# Designing an antibody against glutaredoxin

The target is glutaredoxin from Carboxydothermus, a small protein of the thiol-disulfide exchange family.

Target sequence: MAKIELFSTPTCPYCRLVRNFLQEKGLNFTDYDITKDLDAFERMFKTTGYTTVPTLIINDKEVIIGLDEERILKAVNES

The site spans a helix bearing F41, E42, F45 and K46, the loop from G49 to V53, and neighbours including T9, T11 and I65. The binder is an antibody Fv.

Starting design: VH: DVKLQESGGGLVQPGGSLKLSCAASGFTFSKSAMSWVRQTPEKRLEWVAYIAADGSETYYPDTVKGRFTISRDNAKNTLYLQMNSLKEDTAMYYCARNYITEYYGLLIDVWGAGTTVTVSS VL: DIQMTQSPSSLSASLGGKVTITCKASQDIRNNLAWYQHKPGKGPRLLIHYASILQPGIPSRFSGSGSGRDYSFSISNLEPEDIATYYCLQNARYFTFGGGTKLEIK

The predicted pose of the binder on its target:
Amino acid sequence: MAKIELFSTPTCPYCRLVRNFLQEKGLNFTDYDITKDLDAFERMFKTTGYTTVPTLIINDKEVIIGLDEERILKAVNES
Amino acid sequence: DVKLQESGGGLVQPGGSLKLSCAASGFTFSKSAMSWVRQTPEKRLEWVAYIAADGSETYYPDTVKGRFTISRDNAKNTLYLQMNSLKEDTAMYYCARNYITEYYGLLIDVWGAGTTVTVSS
Amino acid sequence: DIQMTQSPSSLSASLGGKVTITCKASQDIRNNLAWYQHKPGKGPRLLIHYASILQPGIPSRFSGSGSGRDYSFSISNLEPEDIATYYCLQNARYFTFGGGTKLEIK
């Protein structure tokens, strides 16, 4: 199904909201903690130019910043 | 105490080159990304280079891309900025530490006192 | 690219008073905004990050607020040591500084 990568931190409130949304929709995702996984941080920065979380990359192409439920579901359904 | 100390500034002619150094202490240098930020004569602050903690990635704004090269020597706790083809680059240059905040991402948290570069014919 | 418009460029205020400085971003930066204090001969000092979170050791008379594109920074109970230039920084996408505000105390 759709490949979902979430770049996050444990203490970021909007990261928790995004995480909860994905879980409630039954969507599988990989959750990268950028405070501990510096390679993940650098990949987020390289791919998107964004240096902040939450950031989603869906199917290696759609970049979604923050909790945008409509865009997330659209990107997942287009896989 | 985190300390960043820049050196290597000076007077240089247009088209010339200069290499800045920054000695770091008081933290694990190899685990922190680093930046160079400059203050122009008009007192504007401009980010000019970023390097990942292990040196694997670098980023530059378009104003200096291709002319400036950031590098680091983690064994010597030293950050560098090679500046070539100098033109409108007169500024105070600051070495700065990047920190990934547990809240929301990348920040610039500690700065050196700066070193002055003057490009003058 | 995200641009930052900081105002005013300078201001003068009395000891014990309050000042407010604003920054406006060209797009929503989701509170990814920091405030720095800069004094001659020193590097800038981080005061506030994520629009409103004080750095450890910064007095509570410094405060920040805002959301979206519009952010404010205030100093209450002004002291002589607050004479400085203040800058905002957006850190949502790369780094862009506001133009700075020079604070004088009369």
């Amino acid at each position: 199904m759709a490949k979902i990568e979430l770049f996050s931190t444990p203490t970021c409130p909007y990261c928790r909201l995004v995480r909860n949304f994905l879980q409630e929709k039954g969507l599988n995702f990989t959750d990268y903690d950028i405070t501990k996984d510096l390679d993940a941080f650098e990949r987020m920065f390289k791919t998107t130019g964004y240096t902040t979380v939450p950031t989603l990359i869906i199917n290696d192409k759609e970049v979604i910043i923050g909790l945008d439920e409509e865009r997330i579901l659209k990107a997942v359904n287009e896989s | 105490d985190v300390k960043l100390q820049e050196s290597g500034g000076g007077l240089v002619q247009p088209g010339g080159s200069l290499k800045l150094s920054c000695a770091a202490s008081g933290f694990t240098f190899s685990k922190s990304a680093m930046s160079w930020v400059r203050q122009t004569p008009e007192k504007r602050l401009e980010w000019v280079a970023y390097i990942a903690a292990d040196g694997s990635e670098t980023y530059y704004p378009d104003t200096v891309k291709g002319r400036f090269t950031i590098s680091r020597d983690n064994a010597k706790n030293t950050l560098y900025l090679q500046m070539n083809s100098l033109k409108e680059d007169t500024a105070m240059y600051y070495c700065a530490r990047n920190y990934i905040t547990e809240y929301y991402g990348l920040l610039i948290d500690v700065w050196g006192a700066g070193t002055t570069v003057t490009v003058s014919s | 690219d995200i641009q930052m418009t900081q105002s005013p460029s300078s201001l003068s205020a009395s000891l014990g008073g309050k000042v407010t400085i604003t920054c406006k971003a060209s797009q929503d930066i989701r509170n990814n905004l920091a405030w720095y204090q800069h004094k001659p001969g020193k590097g800038p000092r981080l005061l506030i990050h994520y629009a409103s979170i004080l750095q450890p050791g910064i007095p509570s008379r410094f405060s920040g607020s805002g959301s979206g594109r519009d952010y404010s920074f205030s100093i209450s109970n002004l002291e002589p040591e607050d004479i400085a230039t203040y800058y905002c920084l957006q850190n949502a996408r790369y780094f862009t500084f506001g133009g700075g505000t020079k604070l004088e105390i009369k």

Numbering runs sequentially along each chain. Antibody residues are marked heavy or light, and unmarked ones belong to the target. Every structure and binding effect here is computed, not measured. Each variant is made from the incumbent, the best design so far, and compared with it.

## Heavy Y104V, heavy L106F and light N91T

What happens when heavy Y104V, heavy L106F and light N91T arrive together? The variant comes out far behind in the prediction. In the starting design, the backbone of heavy Y104 hydrogen-bonds to V53, those of heavy L106 and light N91 bond to T51, and the leucine rests against F41 and T51. The variant has no reliably modelled placement, so its contacts cannot single out a cause.

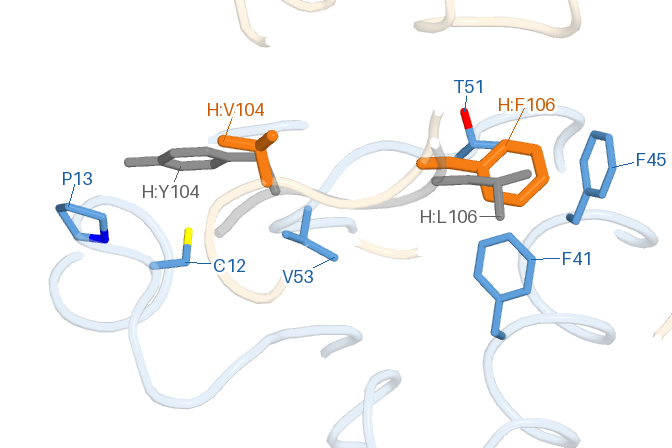
Heavy L106F and Y104V near target F41, T51 and V53, with old side chains gray, new ones orange and target residues blue. Dashes in these pictures mark polar contacts in a single prediction; some don't hold up in repeat predictions, and the text doesn't count them.

## Heavy E57Y

How does heavy E57Y fare? It is predicted to strengthen binding and becomes the incumbent. The glutamate in CDR-H2 forms a salt bridge with K46, whereas tyrosine lies against both K46 and F45. Heavy W47, in the framework, now touches F45 too. Covering an aromatic ring and the lysine's hydrocarbon stem is probably worth more than the ion pair.

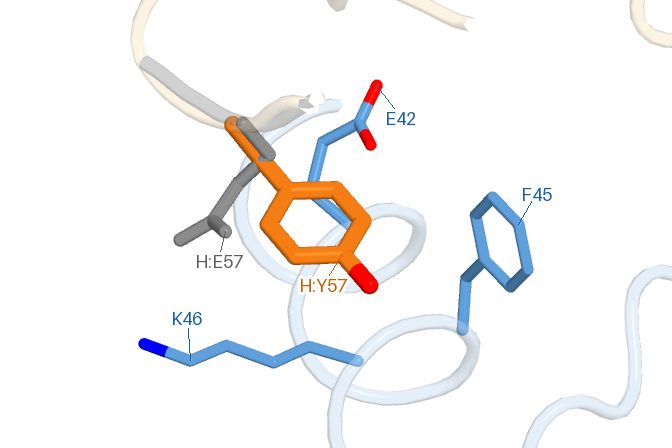
Heavy E57Y with target E42, F45 and K46.

## Heavy E102D

What does shortening an acid with heavy E102D do? Predicted binding is essentially unchanged, and the incumbent stays. This CDR-H3 residue hydrogen-bonds to T9 and T11 through its backbone, which aspartate does equally well.

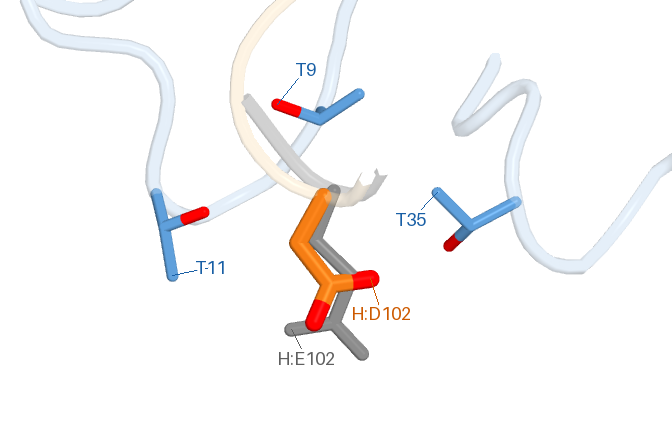
Heavy E102D with target T9, T11 and T35.

## Light R93K

Does light R93K, one base for another, make a difference? The prediction is about level, so it is not kept. In CDR-L3, lysine loses arginine's hydrogen bond to the T48 backbone but still leans on G49 and Y50. That bond seems dispensable.

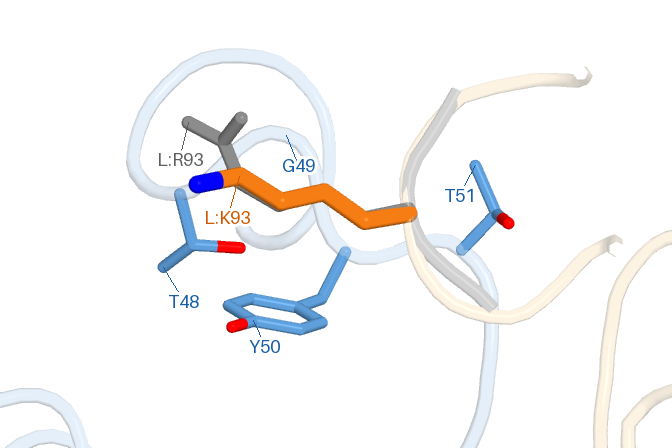
Light R93K beside target T48 to T51.

## Heavy Y57W, T101V and L106Y

What follows from heavy Y57W, T101V and L106Y? Together they are predicted to weaken binding greatly. The tryptophan still covers F45 and K46, the new tyrosine retains leucine's contacts with F41 and T51, and the valine loses threonine's faint touch on T9 and T35. Elsewhere, heavy Y50 loses its hydrogen bond and packing with E42. The larger rings may shift the antibody on the helix, though no mutation is tested alone.

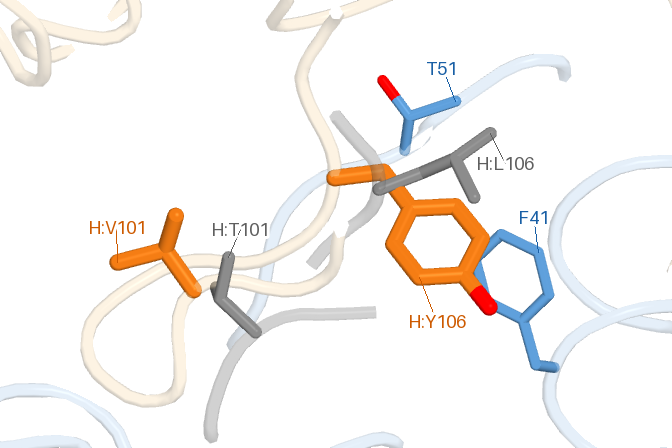
Heavy L106Y and T101V with target F41 and T51.

## Heavy E102D, heavy Y104D and light R93K

Where do heavy E102D, heavy Y104D and light R93K lead? They roughly tie with the incumbent in the prediction and are set aside. Both aspartates preserve the backbone bonds, to T9 and T11 and to V53 respectively, while the lysine again gives up T48. Apparently heavy 104 can do without its ring in this setting.

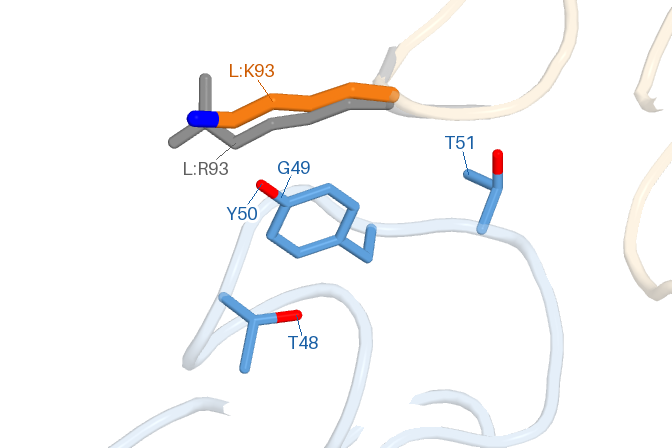
Light R93K with target T48, G49, Y50 and T51.

## Light A92L

What does a longer side chain do in light A92L? This variant comes out ahead in the prediction and takes over. Alanine offers only a backbone hydrogen bond with T51. Leucine keeps it and also reaches Y50, T52 and I65, plausibly covering a largely hydrophobic patch beyond a methyl group's reach.

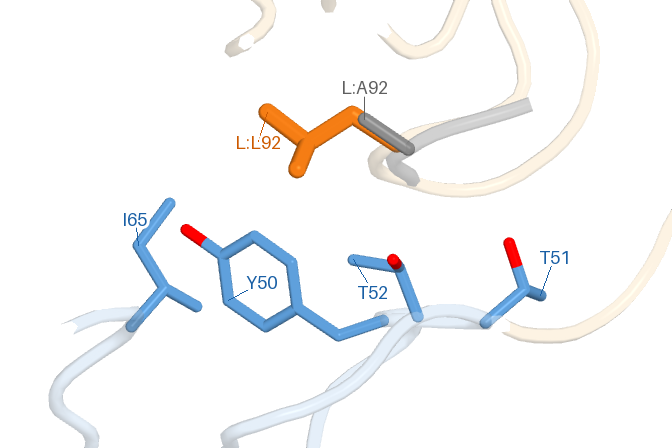
Light A92L among target Y50, T51, T52 and I65.

## Heavy L106S, light R93P and light Y94G

How about heavy L106S with light R93P and Y94G? Predicted binding weakens sharply. Serine retains the F41 contact and the backbone bond but no longer packs against T51. Proline keeps Y50 but loses T48 and G49. Glycine gives up tyrosine's packing on F45 and G49, along with the backbone bond to G49. The combined loss of buried surface is a likely cause, perhaps compounded by altered loop geometry.

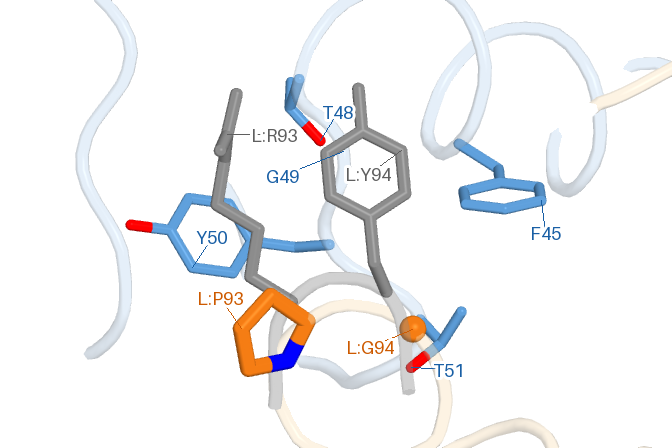
Light R93P and Y94G with target F45 and T48 to T51.

## Light L92W

And if the side chain grows again, with light L92W? It falls far behind in the prediction, so leucine stays. Tryptophan touches the same Y50, T52 and I65 and even adds a backbone hydrogen bond to T51. However, heavy Y59 comes off F45, and light R30 trades packing on I65 for a bond to its backbone. The contacts explain the size of the drop poorly, but the patch may suit leucine's bulk and be crowded by an indole.

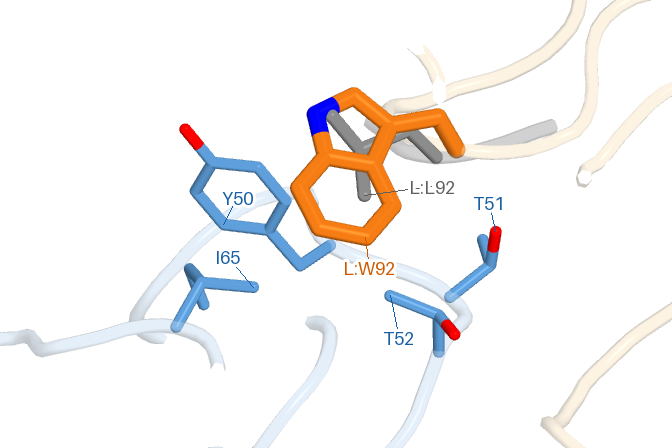
Light L92W among target Y50, T51, T52 and I65.

## Heavy Y57I, heavy L106F and light F95Y

What comes of heavy Y57I, heavy L106F and light F95Y? The set is predicted to weaken binding substantially. Isoleucine keeps K46 but leaves F45 for E42, phenylalanine retains leucine's partners, and light Y95 firms up a marginal contact with T51. Meanwhile heavy Y50 loses E42, heavy I100 loses F41, and heavy D54 approaches the like-charged E42. As with tyrosine at heavy 106, the helix contacts rearrange, which hints at crowding without proving it.

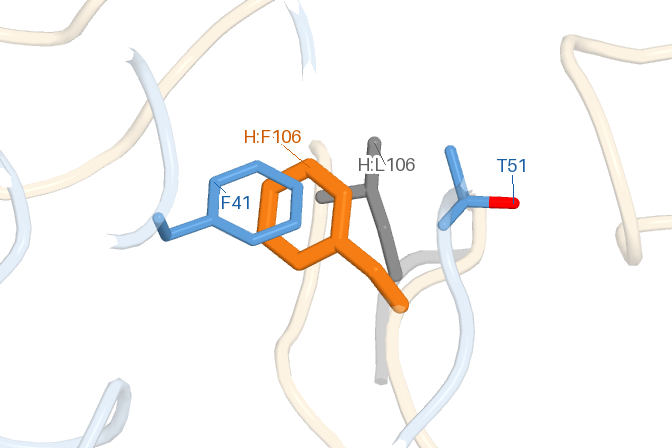
Heavy L106F with target F41 and T51.

## Heavy E102D, heavy L107I and light R93K

What do heavy E102D, heavy L107I and light R93K do together? They come out ahead in the prediction, and all are carried forward. The aspartate and lysine behave as before, and neither residue at heavy 107 makes lasting contact with the target. Heavy Y103, however, now rests on P13. Since the other mutations were neutral earlier, isoleucine may be reshaping CDR-H3, but no variant isolates it.

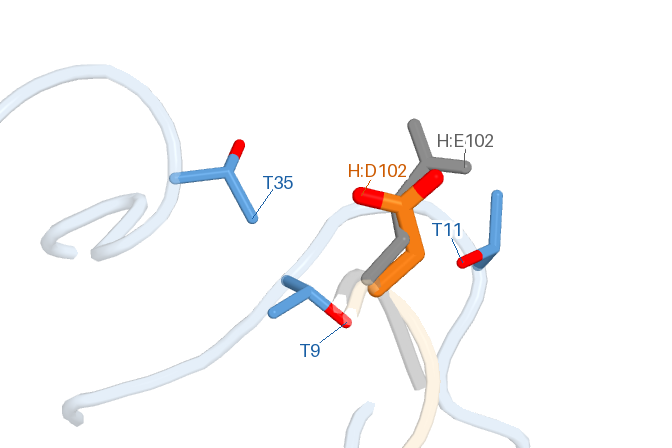
Heavy E102D with target T9, T11 and T35.

## Heavy A33Q, heavy T101N and light K93S

What is the effect of heavy A33Q, heavy T101N and light K93S? The trio is predicted to strengthen binding and becomes the incumbent. In CDR-H1, glutamine hydrogen-bonds to E42, which alanine only grazes. Asparagine brushes T9 and no longer T35. Serine keeps Y50 and replaces packing on G49 with a bond to its backbone, while light Y94 loses its own bond there and light L92 gains one to T51. An amide suits a carboxylate, but the credit belongs to the set.

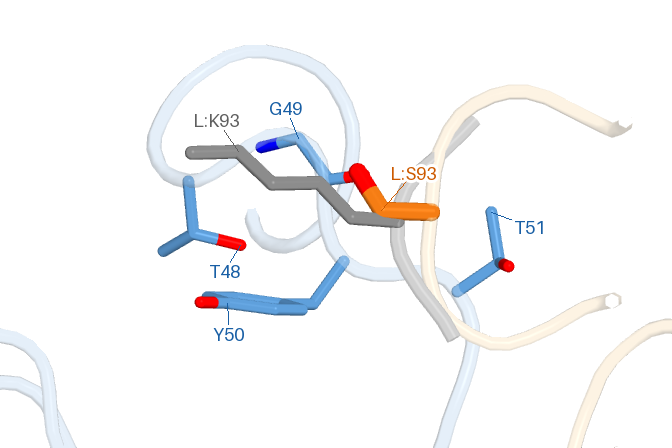
Light K93S beside target T48 to T51.

## Light N91K

How does the charge brought by light N91K fare? It is predicted to weaken binding and is dropped. Asparagine's backbone bonds to T51, whereas lysine hardly reaches that residue, and light L92 also loses a bond to it. New bonds form to T52 and G49, but they seem not to make up for the looser hold on T51.

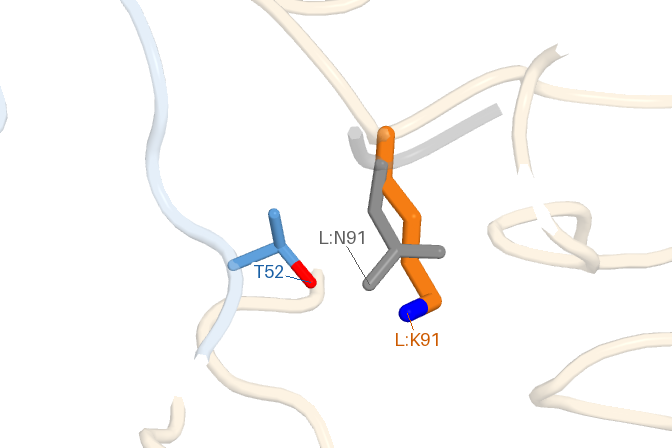
Light N91K with target T52.

## Heavy Y104I

What about an aliphatic side chain, with heavy Y104I? The variant comes out behind in the prediction. The backbone bond with V53 survives, and both this residue and light N32 gain bonds to T52, so the contacts do not explain the loss. Aspartate was tolerated here in combination, while valine belonged to a much poorer variant. Branching close to the backbone may therefore strain the loop.

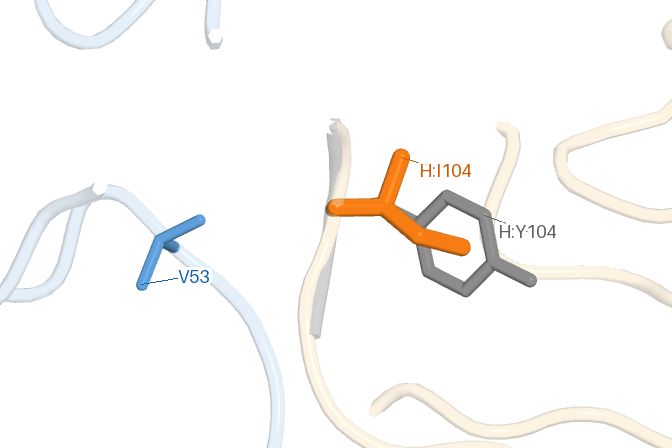
Heavy Y104I with target V53.

## Heavy D102E

What happens when heavy D102E restores the glutamate? Predicted binding barely moves, and aspartate stays. The backbone bonds to T9 and T11 persist, and glutamate adds packing on T11. Heavy Y103 shifts from P13 to T11, and heavy I100 loses T35. Either acid seems to serve.

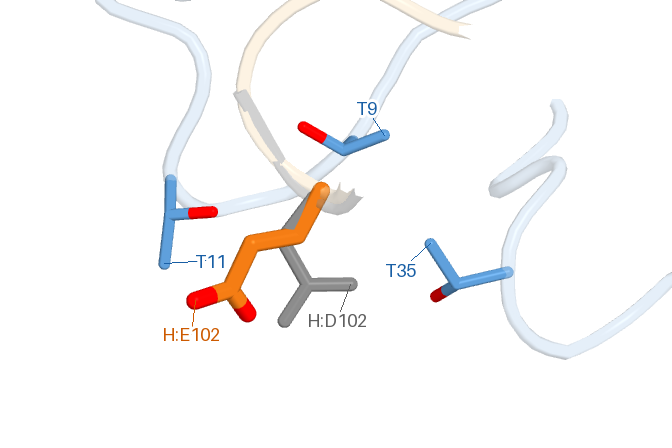
Heavy D102E with target T9, T11 and T35.

## What this target wants

The best design carries heavy A33Q, E57Y, T101N, E102D and L107I with light A92L and R93S. It comes out far ahead of the start in the prediction, with a confidently modelled interface.

Final design: VH: DVKLQESGGGLVQPGGSLKLSCAASGFTFSKSQMSWVRQTPEKRLEWVAYIAADGSYTYYPDTVKGRFTISRDNAKNTLYLQMNSLKEDTAMYYCARNYINDYYGLIIDVWGAGTTVTVSS VL: DIQMTQSPSSLSASLGGKVTITCKASQDIRNNLAWYQHKPGKGPRLLIHYASILQPGIPSRFSGSGSGRDYSFSISNLEPEDIATYYCLQNLSYFTFGGGTKLEIK

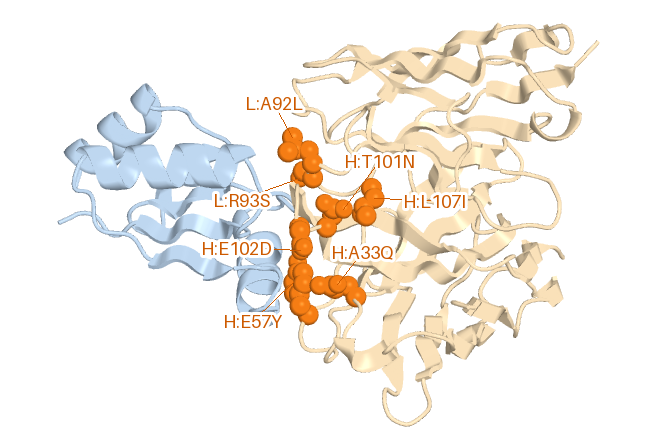
The whole final complex, target pale blue and binder pale orange, with side chains that differ from the start as orange spheres.

On the helix, the predictions favor aromatic cover for F45 from heavy Y50, Y57 and Y59 and light Y94, aliphatic contact with F41 from heavy I100 and L106, and neutral hydrogen-bond donors for E42 at heavy 33 and 50. At light 92 they favor a mid-sized hydrophobic side chain against Y50 and I65.

The loops are held largely through backbone bonds: heavy 102 to T9 and T11, heavy 104 to V53, and heavy 106, light 91 and light 92 to T51. Heavy 102 accepts either acid, and light 93 accepts arginine, lysine or serine.

The predictions disfavor tryptophan at light 92, lysine at light 91 and isoleucine at heavy 104. They also caution against replacing heavy L106 or removing the ring of light Y94, although those mutations appear only in combinations.